Designing a minibinder against a dienelactone hydrolase domain

The target is a dienelactone hydrolase domain-containing protein from Actinomycetota, possibly just one domain of it.

Target: MRWLLYEWAIFAIRGVSIPITDKAAASIYGVRLVVDADDSPHLGFPQTKAELYIACAEHDEYVPLEMIEQVSTEIEQSGVNGRVELYEGTHHGFAFPGRGKIYDKEAAERHWERLHALFDRNLR

Starting binder, 66 residues: LPEIVDILIVPPSRKNGTYYAEEYEIDEYGNVSTYWMSMRRDGDRLNIVFEDENGEIQRMSTPIAR

The binder's first strand pairs with a target strand, Ile7 and Ile9 making backbone hydrogen bonds to target Ile28 and Ala26. Its other strands cover a target helix bearing Trp112, His116 and Phe119. All structures and binding effects here are computed, not measured, and may be mistaken. Each mutant is built on the incumbent, the best design so far, and compared with it.

Problem. Hypothetically, would Ile26Gln make binding worse or better?

Solution. Neither, by prediction. Ile26, on the binder's second strand, has no stable contact. Glutamine reaches target Ile13, but the binder loses touch with target Ser27.

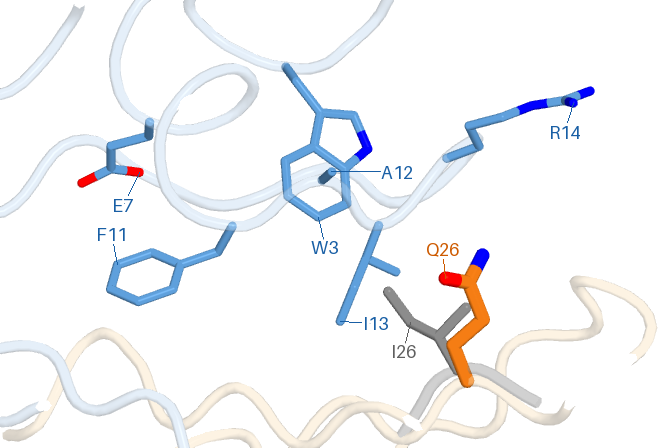
Ile26Gln near target Ile13 and Arg14, with the old side chain gray, the new one orange and target residues blue. Dashes in these pictures mark polar contacts in a single prediction; the text follows the consensus of the predictions, so the two can differ.

Problem. Suppose Ile4Gln and Met60Ser were present. Would this be a poorer binder?

Solution. No, it is predicted to be about as good. The pose shifts, loop residue 4 loses its backbone hydrogen bond to target His92, and the small serine only grazes target Trp112, where methionine rested. Both contacts seem dispensable.

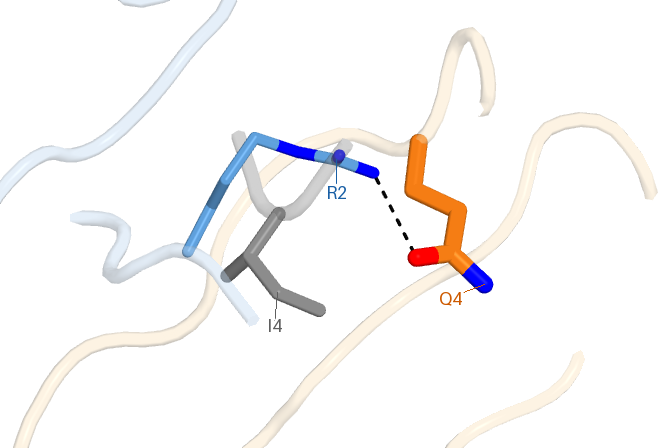
Ile4Gln near target Arg2, with the old binder laid onto the new pose.

Problem. Is complex formation favoured or disfavoured by Glu3Gly with Asp27Glu?

Solution. Neither, in the model. Glycine gives up the loop glutamate's salt bridge to target Arg99 and hydrogen bond to target Tyr62, and the pose shifts. Neither acid at binder position 27 holds a contact.

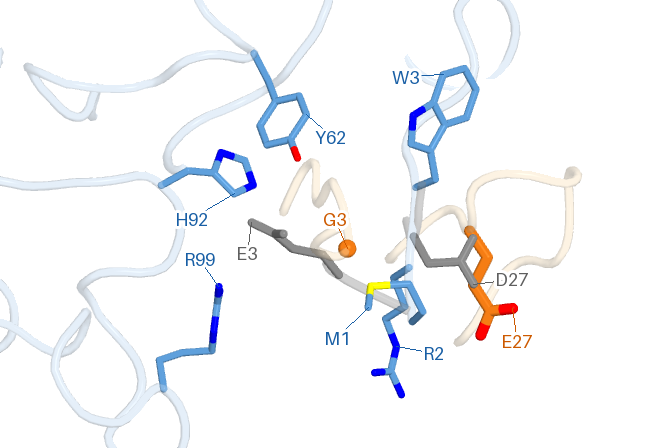
Glu3Gly and Asp27Glu, with target Tyr62, His92 and Arg99.

Problem. Is the Gly30Gln mutant stronger or weaker than the incumbent?

Solution. It is computed to be on par. Gly30, on the third strand, hydrogen-bonds through its backbone to target Arg14. Glutamine merely brushes that arginine, at no evident cost.

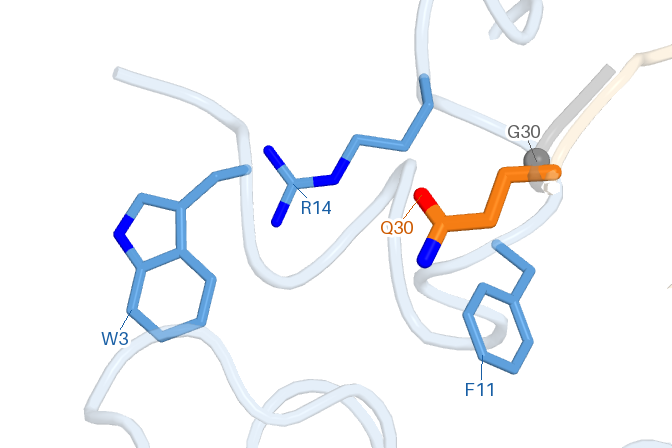
Gly30Gln with target Trp3, Phe11 and Arg14.

Problem. Would Pro63Val with Ile64Phe make binding worse or better?

Solution. Worse, by prediction. Valine keeps proline's contact with target Glu109 and adds Trp112. In the following loop, phenylalanine loses isoleucine's hold on target Glu113 and His116, and the pose shifts. The ring may fit poorly, though neither change is tested alone.

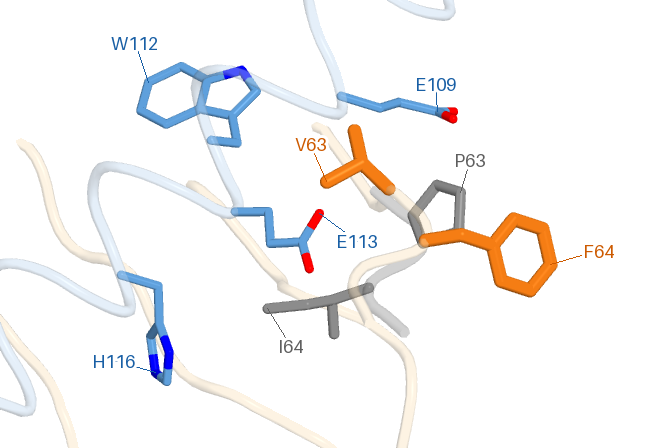
Pro63Val and Ile64Phe with target Glu109, Trp112, Glu113 and His116.

Problem. Suppose Ile26Val were present. Would binding suffer?

Solution. No, it is expected to stay about the same. Neither side chain has a lasting contact, which probably explains why this position accepts both valine and glutamine.

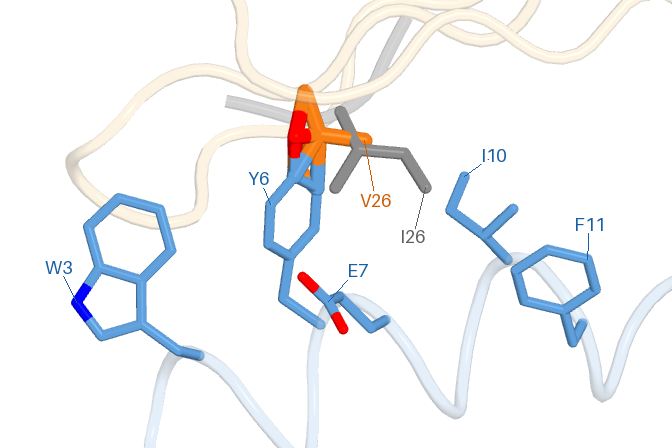
Ile26Val near target Trp3, Ile10 and Phe11.

Problem. Is complex formation favoured or disfavoured by Pro12Lys with Ala65Pro?

Solution. Favoured, in the model, and this mutant becomes the incumbent. Pro12, on the first strand, lies against target Ala24, Phe119 and Leu123. Lysine makes only glancing contacts, but the pose shifts and binder Pro11 takes over that patch. In the terminal loop, Pro65 meets target Glu109 and Glu113, where alanine held nothing. The gain may come from either change or both.

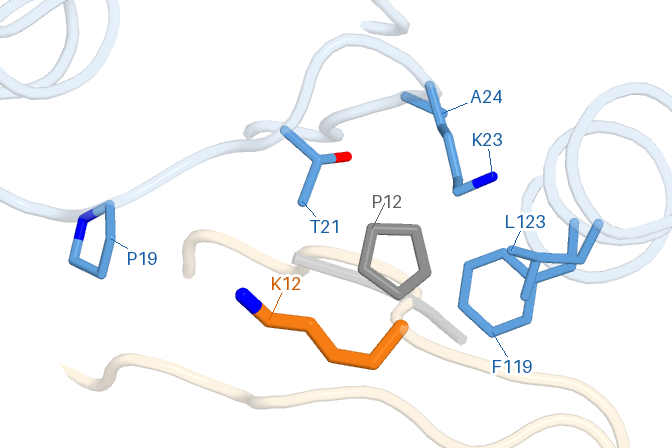
Pro12Lys with target Thr21, Ala24, Phe119 and Leu123.

Problem. Is the Tyr19Val mutant stronger or weaker than the incumbent?

Solution. Weaker, by prediction. Tyr19, on the second strand, spans target His116, Phe119, Asp120 and Leu123 and hydrogen-bonds to Asp120. Valine reaches only Phe119 and Leu123. Binder Arg14 gains a salt bridge to target Asp120, apparently too little to replace the ring.

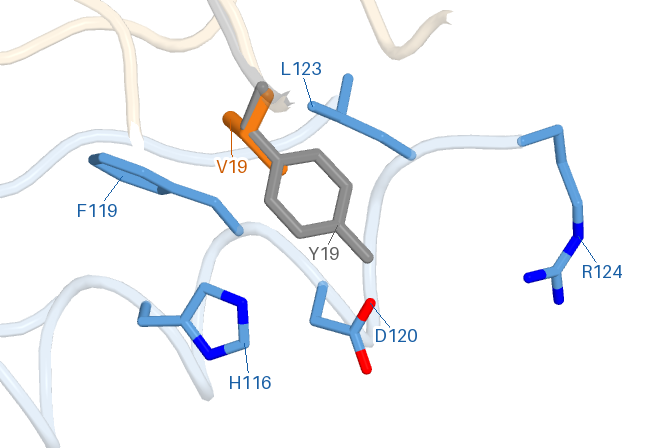
Tyr19Val with target His116, Phe119, Asp120 and Leu123.

Problem. Would Val5Ala make binding worse or better?

Solution. Neither, as computed. Early in the first strand, alanine loses valine's packing on target Tyr62 and backbone hydrogen bond to His92. A new salt bridge from binder Asp6 to target Arg32 may compensate.

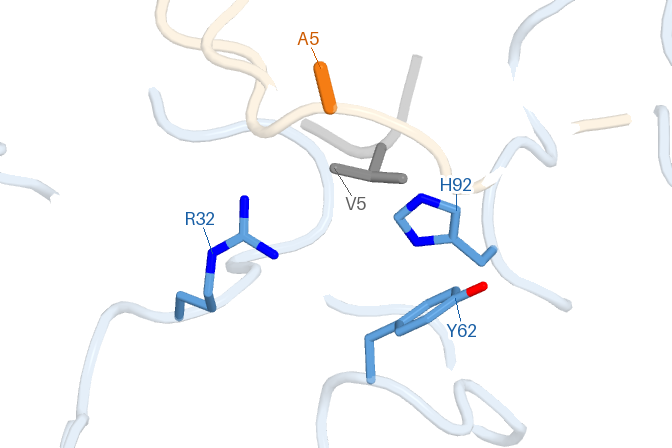
Val5Ala with target Arg32, Tyr62 and His92.

Problem. Suppose Val32Ile were present. Would this be a poorer binder?

Solution. No, the prediction is about level. On the third strand, valine just skims target Ile18, while the longer isoleucine settles against Val16 and Ile18. The added hydrophobic contact brings no clear gain.

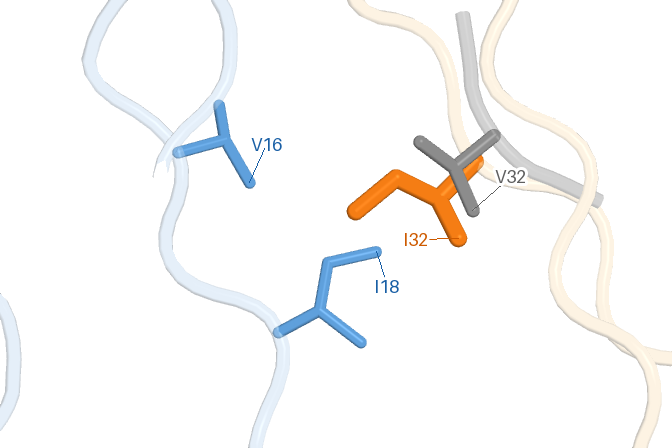
Val32Ile with target Val16 and Ile18.

Problem. Is complex formation favoured or disfavoured by Lys12His with Ala21Arg?

Solution. Strongly disfavoured, in the model. Histidine, like lysine, hardly reaches the target. Arginine keeps the contact that Ala21, on the second strand, makes with target Phe119, but the pose shifts. A long, charged side chain may be hard to accommodate at this hydrophobic spot, though histidine could share the blame.

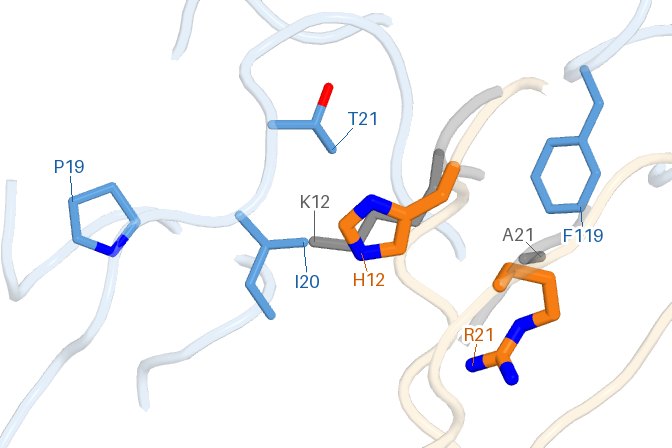
Lys12His and Ala21Arg with target Ile20, Thr21 and Phe119.

Problem. Is the mutant with Pro11Leu and Pro63Gln stronger or weaker?

Solution. Weaker, by prediction. Leucine keeps proline's contacts with target Ala24, Phe119 and Leu123, adding Asn122 and a backbone hydrogen bond to Ala24. Glutamine largely lets go of target Glu109. The contacts do not clearly explain the decline; losing the rigidity of two prolines might.

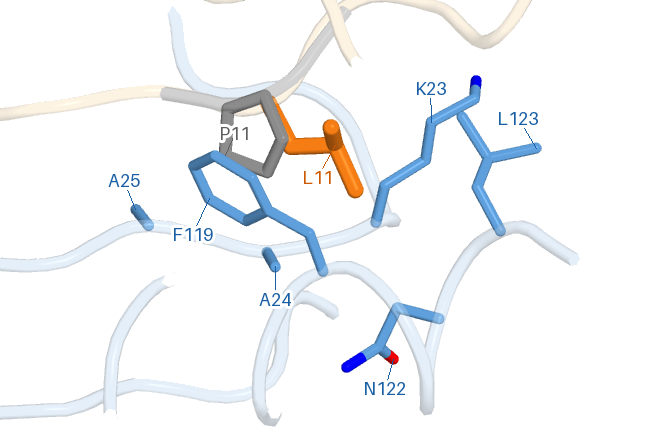
Pro11Leu with target Ala24, Phe119, Asn122 and Leu123.

Problem. Would Ile7Ala with Leu8Ala make binding worse or better?

Solution. Worse, as computed. Residue 7 keeps its backbone bond to target Ile28 but no longer packs against Ile28 and Phe96, while residue 8 loses target Ile18 and Ser27. The paired strand seems to need hydrophobic bulk at one or both positions.

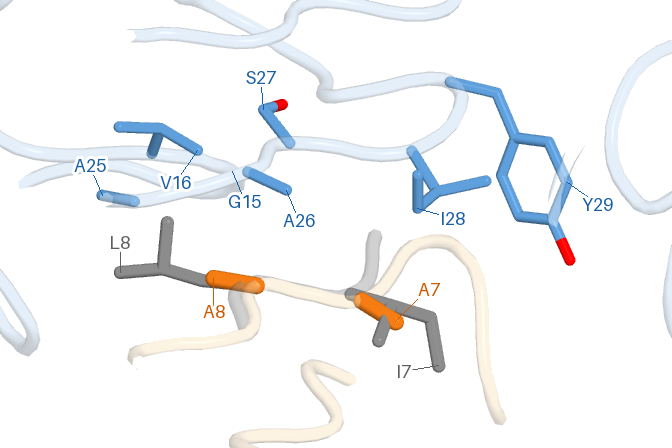
Ile7Ala and Leu8Ala with target Val16, Ala26, Ser27 and Ile28.

Problem. Suppose Glu3His were present. Would binding suffer?

Solution. No, it is expected to be about as good. Histidine drops the salt bridge to target Arg99 and finds no stable partner. As with glycine, this charge pair appears to count for little.

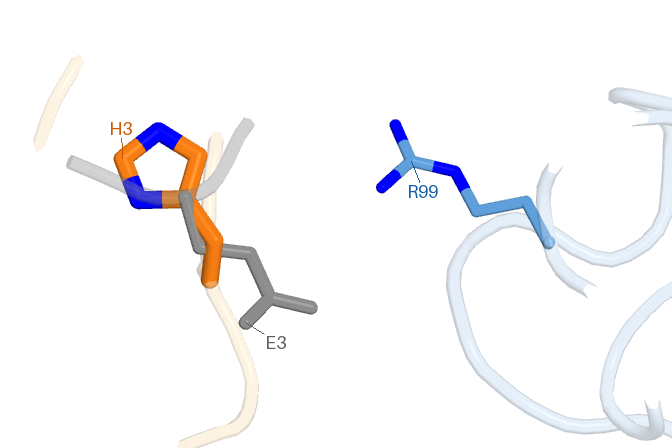
Glu3His with target Arg99.

Problem. Is complex formation favoured or disfavoured by Tyr19Phe?

Solution. Favoured, by prediction, and this mutant becomes the incumbent. Phenylalanine covers the same four target residues as tyrosine, without the hydrogen bond to Asp120. Binder Arg14 forms a salt bridge with that aspartate instead. Since the valine mutant also has this bridge, the benefit probably depends on keeping the ring while shedding the hydroxyl.

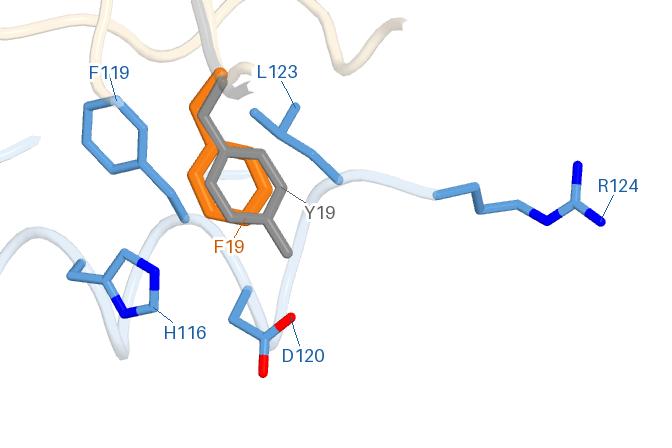
Tyr19Phe with target His116, Phe119, Asp120 and Leu123.

Problem. Is the mutant with Val5Ile and Arg14Lys stronger or weaker?

Solution. Neither, in the model. Isoleucine stays on target Tyr62 but loses the backbone bond to His92. Lysine, on the first strand, retains only target Arg124, giving up Leu123 and the Asp120 salt bridge. That bridge therefore looks inessential.

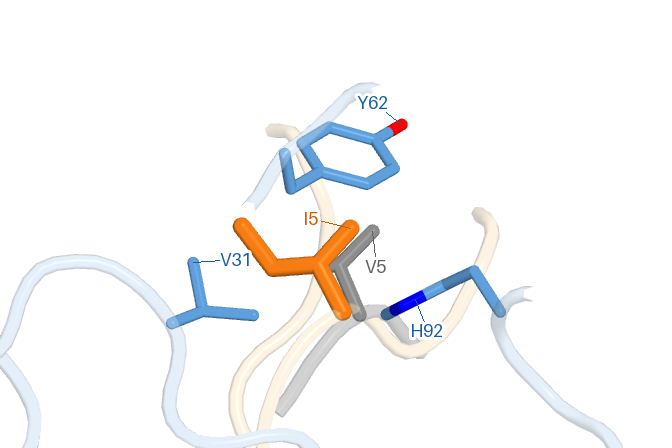
Val5Ile with target Val31, Tyr62 and His92.

Problem. Would Phe19Ala make binding worse or better?

Solution. Worse, by prediction. Of the ring's four target partners, alanine keeps only Phe119. Like valine, it seems too small to cover this surface.

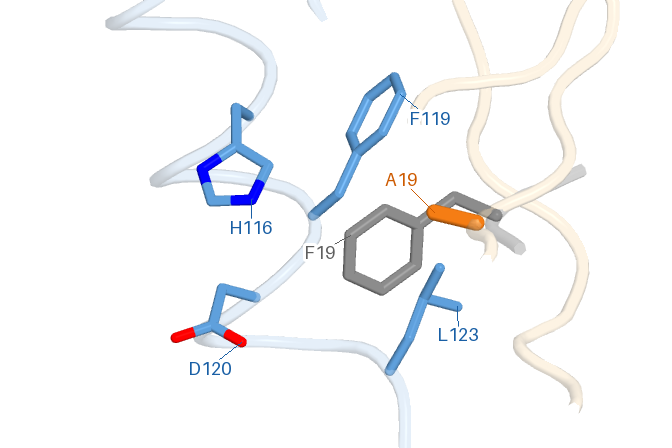
Phe19Ala with target His116, Phe119, Asp120 and Leu123.

The best design overall carries Pro12Lys, Tyr19Phe and Ala65Pro. It is predicted to bind far better than the starting design, through a confidently modelled interface.

Final binder: LPEIVDILIVPKSRKNGTFYAEEYEIDEYGNVSTYWMSMRRDGDRLNIVFEDENGEIQRMSTPIPR

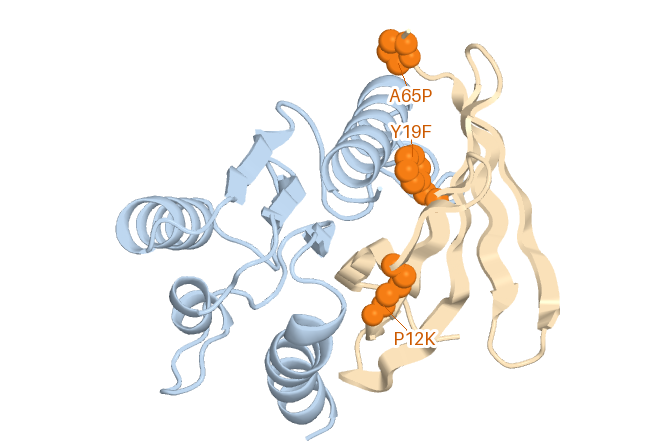
The final complex, with the target pale blue, the binder pale orange and side chains that differ from the start as orange spheres.

What does this target want? The predictions favour a binder strand paired with target Ala26 and Ile28, bearing hydrophobic side chains such as Ile7, Leu8 and Ile9. Over target His116, Phe119, Asp120 and Leu123 they favour an aromatic ring at binder position 19, phenylalanine above tyrosine. Binder Met37, Met39, Leu46, Ile48 and Phe50 surround target Trp112 with hydrophobic groups, although no mutant tests them.

With less certainty, because the changes come in pairs, the predictions favour Lys12 with Pro65, and keeping binder Pro11 and the small Ala21 against target Phe119, with Pro63 and Ile64 along the helix. Binder positions 3, 5, 26, 30 and 32 tolerate the changes tried. What they disfavour is shrinking residue 19, trimming residues 7 and 8 together, replacing both Pro11 and Pro63, pairing Val63 with Phe64 and, most of all, pairing His12 with Arg21.